The target is the META domain from Porphyromonas crevioricanis: MNMKKIVSLSLLLLTTILLTTQCGCRKSCDQKIDGNWQVVNMNGEAIEPVHDQLTLNIEAKKKIAGGIGICNRFSCNLDTKEIKEGKIKFGEIVSTKVGCDKISYEFALFSCLEMATNYSLSGDVLVLTGDGPEGKSSITFIRKK

The starting design is a 65-residue minibinder: DFFARRFFSRRFRRFFDRLSEEYARRYGDPRLGAEEILEELERRFGKRYSRRMMRWYVEMRLFYG

The two are predicted to dock like this:
Amino acid sequence: MNMKKIVSLSLLLLTTILLTTQCGCRKSCDQKIDGNWQVVNMNGEAIEPVHDQLTLNIEAKKKIAGGIGICNRFSCNLDTKEIKEGKIKFGEIVSTKVGCDKISYEFALFSCLEMATNYSLSGDVLVLTGDGPEGKSSITFIRKK
Amino acid sequence: DFFARRFFSRRFRRFFDRLSEEYARRYGDPRLGAEEILEELERRFGKRYSRRMMRWYVEMRLFYG
């Protein structure tokens, strides 16, 4: 077997692989972040999941997000322009205004969303990250079934 | 208080406390000064915290237990 033929075949296979992965970019833009999400961690604090508390629904094609804080429903616009680069931006949070015992966690969720600039997605785990006035911000979700 | 301690500096929280006490003396109830408190917070801290974050702080402290 000629060494030049082996190198040439390997280079052709590498270029073919690169081209096919680039052609698949449209499929990676399909809205894998879409769906219903449940908070499990906020800025390093583990949050026990409770039905209908601290949820996030993402509809990326419609450029909207929303959910339930603690006792208020909320919604916002979603900037998905750079979603392929792992970037995401939540618009102004609009919510109902009912007071409740754990309102502190609701406002923490809203602040994490406002500060978010990046996301990572690994299976059923979504992490939003950003820079806040008191340091790095991070919020972790699991997908609701 | 998770939101206050994790999202705002001690300096911000102490400044709020002073404002709240001042407007409690001025109006008999700091809730009546909530918008003025927010405006003073914005003037002092508006480059660090968003107006929405500071409004949520004021709402939490003055209206929601």
């Amino acid at each position: 077997m000629n060494m030049k033929k082996i190198v040439s075949l390997s280079l052709l296979l590498l270029t073919t692989i690169l081209l096919t992965t680039q052609c698949g970019c449209r499929k990676s833009c399909d809205q894998k972040i879409d769906g219903n999400w449940q908070v499990v961690n906020m800025n390093g604090e583990a949050i026990e999941p409770v039905h209908d508390q601290l949820t996030l629904n993402i509809e990326a094609k419609k450029k909207i997000a929303g959910g339930i804080g603690i006792c208020n429903r909320f919604s916002c616009n979603l900037d998905t322009k750079e979603i392929k680069e792992g970037k995401i931006k939540f618009g102004e949070i609009v919510s109902t205004k009912v007071g409740c015992d754990k309102i502190s966690y609701e406002f923490a969720l809203f602040s994490c969303l406002e500060m978010a600039t990046n996301y990572s997605l690994s299976g059923d785990v979504l992490v939003l990250t950003g820079d806040g006035p008191e340091g790095k911000s991070s919020i972790t979700f699991i997908r609701k079934k | 208080d998770f939101f206050a301690r994790r999202f705002f500096s001690r300096r911000f929280r102490r400044f709020f406390d002073r404002l709240s006490e001042e407007y409690a003396r001025r109006y008999g109830d700091p809730r009546l000064g909530a918008e003025e408190i927010l405006e003073e917070l914005e003037r002092r801290f508006g480059k660090r915290y968003s107006r929405r974050m500071m409004r949520w702080y004021v709402e939490m402290r003055l209206f929601y237990g």

The target site centres on a helical stretch from Ile103 to Met115, flanked by Met42 and by loops carrying Asn43, Glu45, Glu92, Pro133 and Glu134. All structures and effects on binding here are computed, not measured. Each candidate mutates the working design, the best binder so far, and is compared with it.

## Candidate 1

Binder Ser9 grazes target Glu134, while binder Tyr49 hydrogen-bonds to it and rests on neighbouring Pro133. Do serine 9 to aspartate and tyrosine 49 to glutamine make a better binder?

Prediction: No, a far worse one, with no reliable pose. Ring loss or charge repulsion could be responsible.

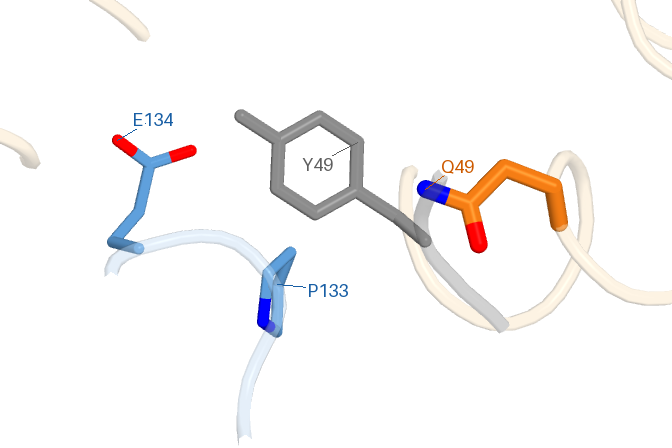
Tyrosine 49 to glutamine, overlaid on the earlier pose (old side chain gray, new orange), with target Pro133 and Glu134 in blue. In every panel, a dashed line is a polar contact in that particular model; the text follows the consensus of the predictions, so the two can differ.

## Candidate 2

Binder Phe2 contacts target Met42, Glu45, Tyr105 and Ala108; Phe3 contacts target Ser104, Phe107 and Ala108. Both backbones hydrogen-bond to Ser104. Tighter or looser binding after phenylalanine 2 to proline and phenylalanine 3 to histidine?

Prediction: Much looser, and the binder's placement is uncertain. Proline lacks a backbone hydrogen to donate, and histidine probably suits this greasy patch poorly.

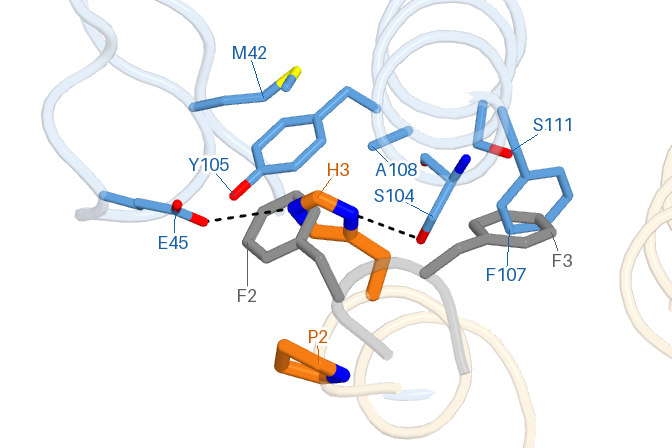
Phenylalanine 2 to proline and phenylalanine 3 to histidine, near target Ser104 and Ala108.

## Candidate 3

Is the interaction likely to be reinforced by tyrosine 49 to lysine, replacing the ring against target Pro133 and Glu134?

Prediction: No, likely severely undermined. No dependable pose emerges. Lysine could pair with glutamate, so the result suggests that ring packing matters more here than charge.

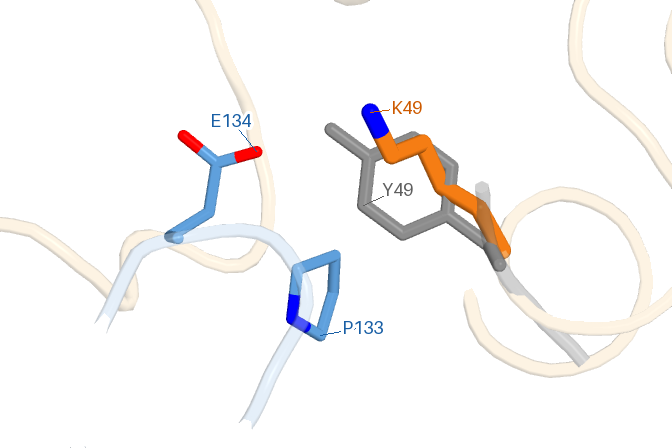
Tyrosine 49 to lysine, overlaid on the earlier pose beside target Pro133 and Glu134.

## Candidate 4

Binder Tyr49 meets target Pro133 and Glu134; Tyr64 covers target Gly99, Ile103 and Phe107. Does tyrosine 49 to proline with tyrosine 64 to glutamine improve binding, or is it a liability?

Prediction: It's a major liability, leaving the interface unresolved. Losing either ring might explain it.

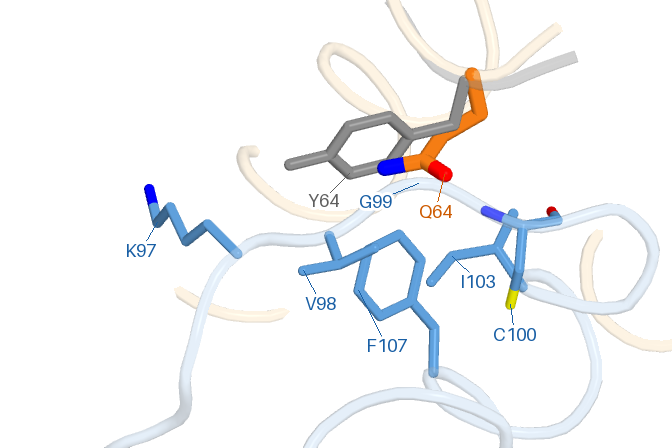
Tyrosine 64 to glutamine, overlaid on the earlier pose near target Gly99, Ile103 and Phe107.

## Candidate 5

Binder Phe3 lies against target Ser104, Phe107 and Ala108. Would phenylalanine 3 to serine likely compromise the binder's hold?

Prediction: Yes, severely, with no credible docking. Serine is probably too small and polar to cover this helix face.

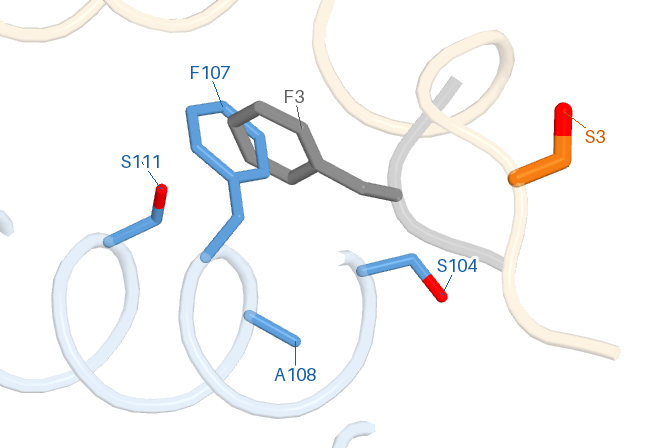
Phenylalanine 3 to serine, near target Ser104, Phe107 and Ala108.

## Candidate 6

Binder Phe3 sits on the target helix; Arg52 touches target Glu92 and salt-bridges to Glu114. Do phenylalanine 3 to glutamate and arginine 52 to histidine make a better binder?

Prediction: No, a much worse one, without a trustworthy pose. Burying a charge and giving up a salt bridge may both hurt.

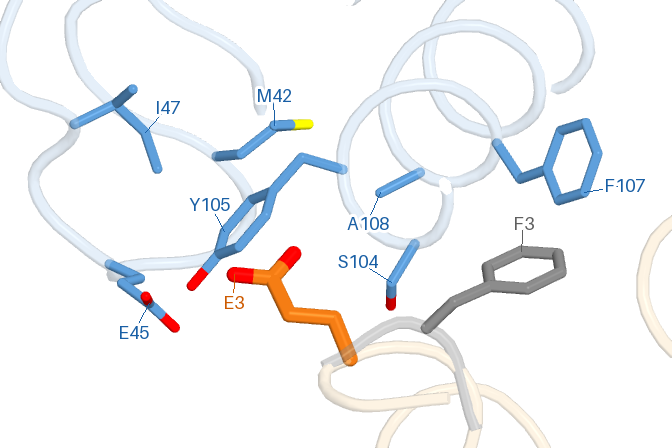
Phenylalanine 3 to glutamate, overlaid on the earlier pose near target Phe107 and Ala108.

## Candidate 7

Binder Arg6 leans on target Asn43 and hydrogen-bonds to its backbone. Tighter or looser binding after arginine 6 to valine?

Prediction: Tighter. Valine keeps the Asn43 packing without the hydrogen bond, and binder Met53 leaves target Ser111. These contacts do not explain the gain. Val6 joins the working design.

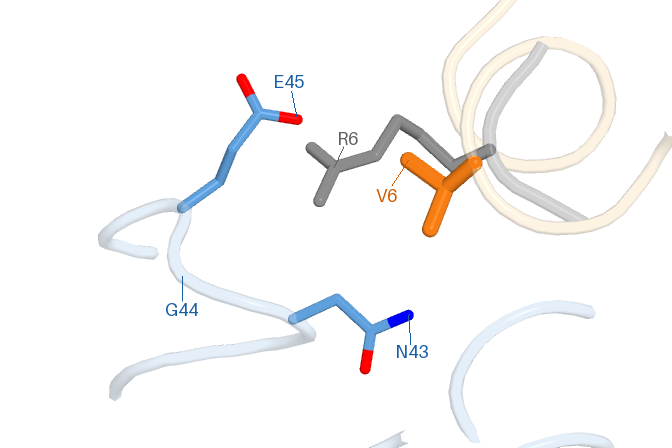
Arginine 6 to valine, beside target Asn43, Gly44 and Glu45.

## Candidate 8

Binder Phe2 nestles among target Met42, Glu45, Tyr105 and Ala108. Is the interaction likely to be reinforced by phenylalanine 2 to tryptophan?

Prediction: No, likely undermined. Tryptophan keeps those neighbours, but binder positions 2 and 3 lose their backbone hydrogen bonds to target Ser104. The larger ring may nudge the binder's helix aside.

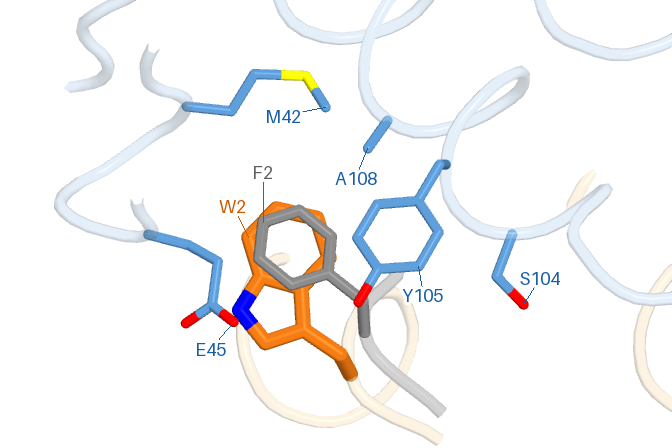
Phenylalanine 2 to tryptophan, near target Met42, Ser104 and Tyr105.

## Candidate 9

Binder Arg52 now rests on target Glu92, and Glu59 on target Phe107. Does arginine 52 to glycine with glutamate 59 to glutamine improve binding, or is it a liability?

Prediction: It's a serious liability, and no clear pose remains. Glycine may destabilize the binder's fourth helix, though its effect is not isolated.

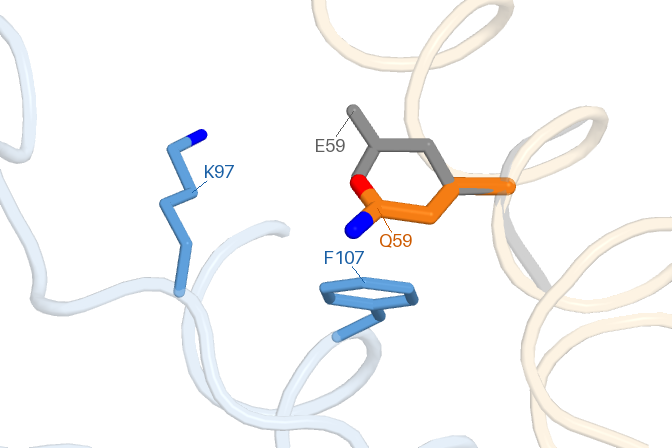
Glutamate 59 to glutamine, overlaid on the earlier pose beside target Lys97 and Phe107.

## Candidate 10

Binder Phe3 touches target Ser104, Phe107 and Ala108; Arg52 touches target Glu92. Would phenylalanine 3 to isoleucine with arginine 52 to histidine likely compromise the hold?

Prediction: Yes, greatly; the binder cannot be placed reliably. Hydrophobicity alone may not suffice at position 3, although His52 could share the blame.

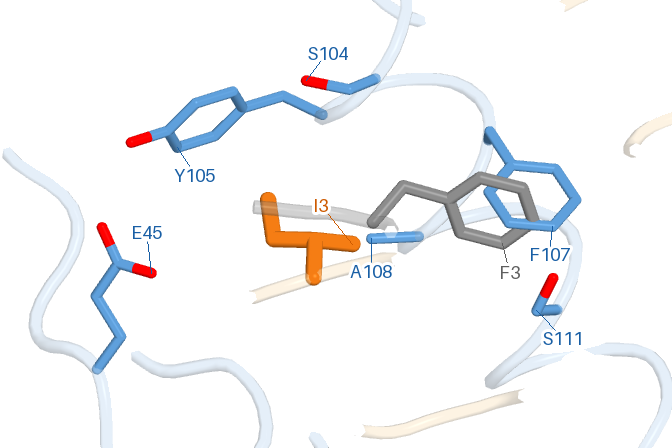
Phenylalanine 3 to isoleucine, near target Phe107 and Ala108.

## Candidate 11

Binder Phe7 covers target Ala108, Ser111, Cys112 and Met115, while Arg48 and Tyr49 hold target Pro133 and Glu134. Do phenylalanine 7 to lysine, arginine 48 to tyrosine and tyrosine 49 to leucine make a better binder?

Prediction: No, a far worse one, with uncertain docking. Plausible causes include charge on a largely nonpolar patch and removal of Arg48's salt bridge.

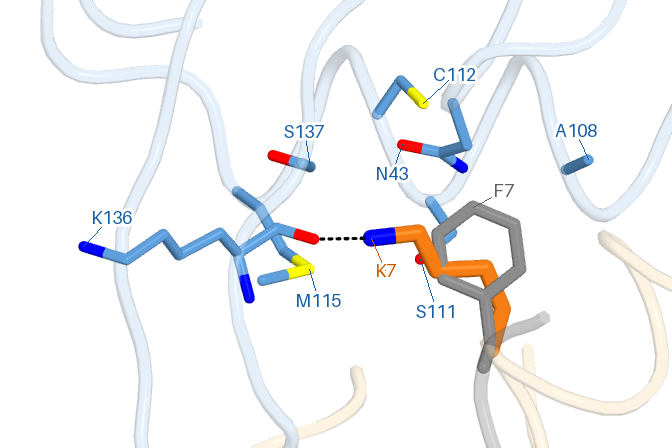
Phenylalanine 7 to lysine, near target Ala108, Cys112 and Met115.

## Candidate 12

Binder Tyr49 contacts target Pro133 and Glu134; Trp56 contacts target Phe107 and Phe110. Tighter or looser binding after tyrosine 49 to tryptophan and tryptophan 56 to arginine?

Prediction: Tighter. Trp49 lies across Pro133 and Glu134. Arg56 keeps the Phe107 contact, hydrogen-bonds to target Ser111 and salt-bridges to target Glu114. The broader ring, the new polar contacts or both may help. Both mutations are carried forward.

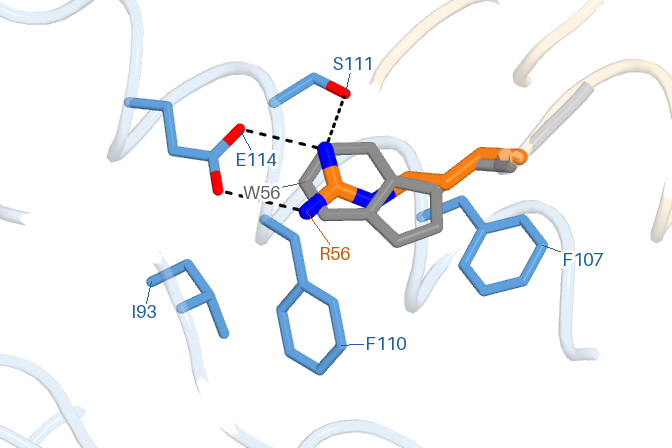
Tryptophan 56 to arginine, near target Phe107, Ser111 and Glu114.

## Candidate 13

Binder Phe7 now touches target Asn43, Ala108, Cys112 and Met115; Phe8 only brushes target Glu134. Is the interaction likely to be reinforced by phenylalanine 7 to leucine and phenylalanine 8 to methionine?

Prediction: No, likely badly undermined. Leu7 reaches only Ala108, and Met8 makes no lasting contact. Reduced coverage at position 7 seems the likelier cause.

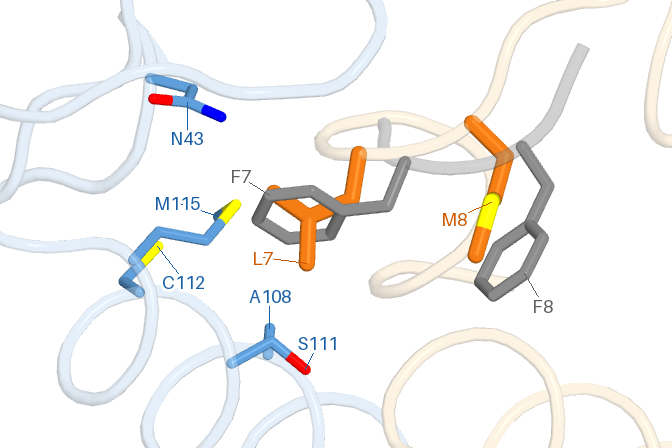
Phenylalanine 7 to leucine and phenylalanine 8 to methionine, with target Ala108, Cys112 and Met115.

## Candidate 14

Binder Phe2 fills the target's Met42 and Tyr105 pocket, now reaching Ile47 too; Arg5 salt-bridges to target Glu45. Does phenylalanine 2 to glutamate with arginine 5 to lysine improve binding, or is it a liability?

Prediction: It's a large liability. The binder shifts, Glu2 merely skims target Asn43, and Lys5 finds no consistent partner. The pocket probably disfavors an acid, especially beside Glu45.

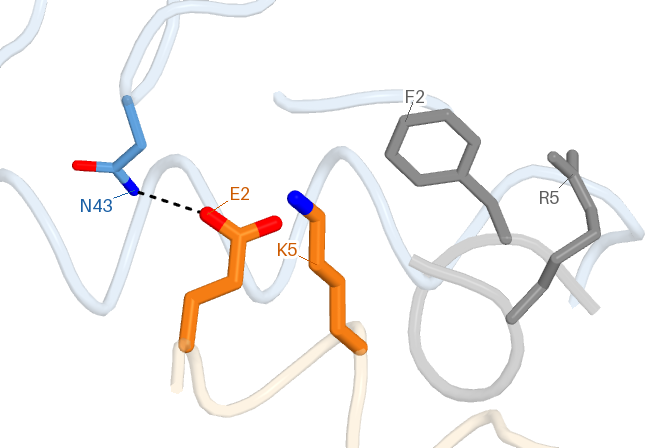
Phenylalanine 2 to glutamate and arginine 5 to lysine near target Asn43, with the old binder overlaid on the new pose.

## Candidate 15

Binder Arg56 engages target Phe107, Ser111 and Glu114. Binder Glu59 grazes Phe107, and Met60 touches both it and target Ser104. Would arginine 56 to tyrosine, glutamate 59 to aspartate and methionine 60 to leucine likely compromise the hold?

Prediction: Unlikely; the hold would probably tighten. Each new residue packs against Phe107, with Tyr56 also reaching target Phe110 and Leu60 retaining Ser104. Better packing may outweigh the lost polar bonds. The mutations enter the working design together.

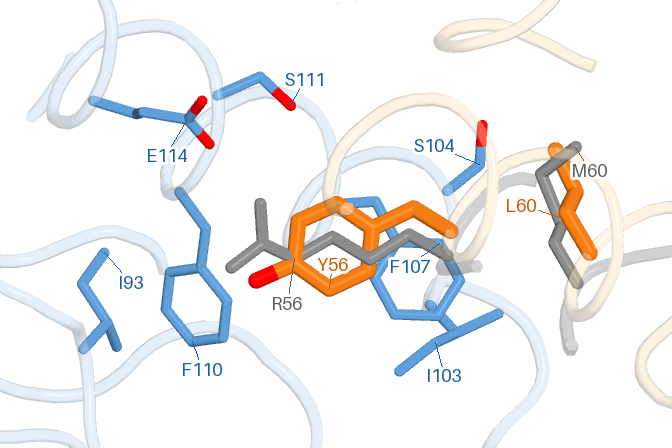
Arginine 56 to tyrosine and methionine 60 to leucine, near target Ser104, Phe107 and Phe110.

## Candidate 16

Binder Phe2 occupies the target's Met42 pocket; Arg48 bonds to target Pro133's backbone and Glu134. Do phenylalanine 2 to leucine and arginine 48 to glutamate make a better binder?

Prediction: No, a much worse one, lacking a convincing pose. Leucine may underfill the pocket, and Glu48 may repel Glu134.

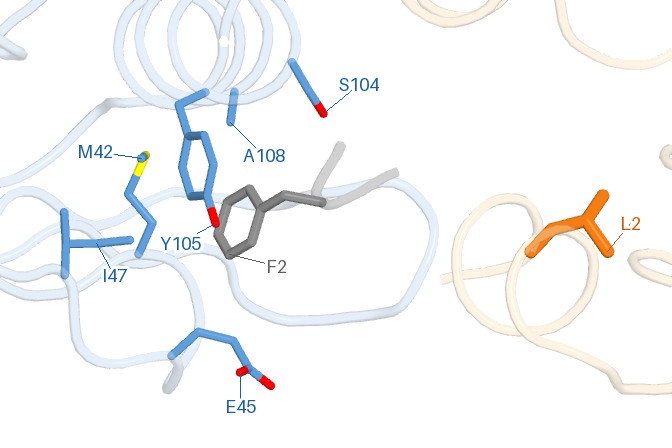
Phenylalanine 2 to leucine, overlaid on the earlier pose near target Met42, Ile47 and Tyr105.

## Candidate 17

Binder Asp1 lightly touches target Ser104, while Phe2 sits among target Met42, Glu45, Ile47, Tyr105 and Ala108. Tighter or looser binding after aspartate 1 to threonine and phenylalanine 2 to histidine?

Prediction: Far looser. Thr1 makes no stable contact, and His2 trades pocket packing for a hydrogen bond to Glu45, probably a poor exchange. The backbone bonds to Ser104 also disappear.

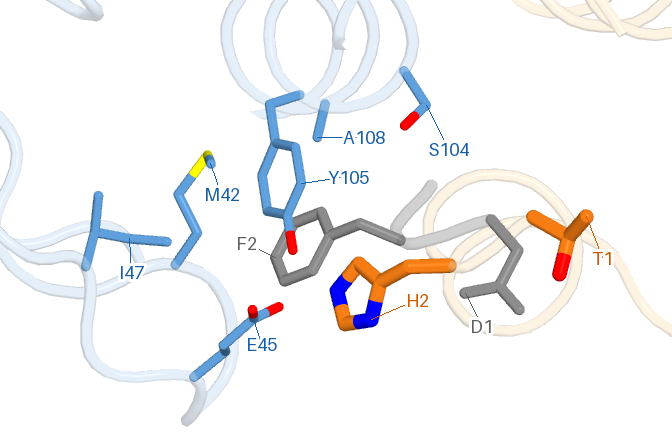
Aspartate 1 to threonine and phenylalanine 2 to histidine, near target Glu45 and Ser104.

## The final design

Candidate 15 is the best overall, with a confidently modelled interface and far better predicted binding than the start. It carries Val6, Trp49, Tyr56, Asp59 and Leu60: DFFARVFFSRRFRRFFDRLSEEYARRYGDPRLGAEEILEELERRFGKRWSRRMMRYYVDLRLFYG

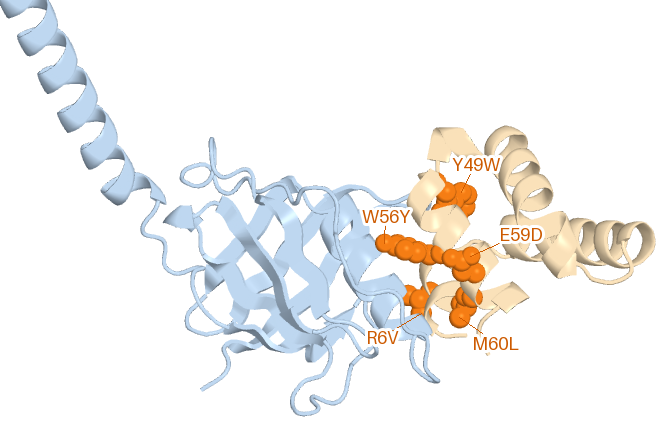
The final complex, with target pale blue, binder pale orange and side chains that differ from the start as orange spheres.

## What this target wants

The predictions favor phenylalanine at binder positions 2, 3 and 7, covering the target helix and adjoining pocket, with backbone hydrogen bonds from positions 2 and 3 to target Ser104. Valine is preferred to arginine at position 6. Binder Tyr56, Asp59, Leu60 and Tyr64 surround target Phe107, though their separate contributions are unresolved.

At the edges, the favored design places a large aromatic at position 49 against target Pro133. Its arginines face target acids: Arg5 with Glu45, Arg48 with Glu134, and Arg52 with Glu92 and Glu114.

Single mutations argue against tryptophan at 2, serine at 3 and lysine at 49. Combined mutations suggest, less certainly, keeping those arginines and avoiding aliphatic, polar or charged replacements for the rings at 2, 3, 7 and 49.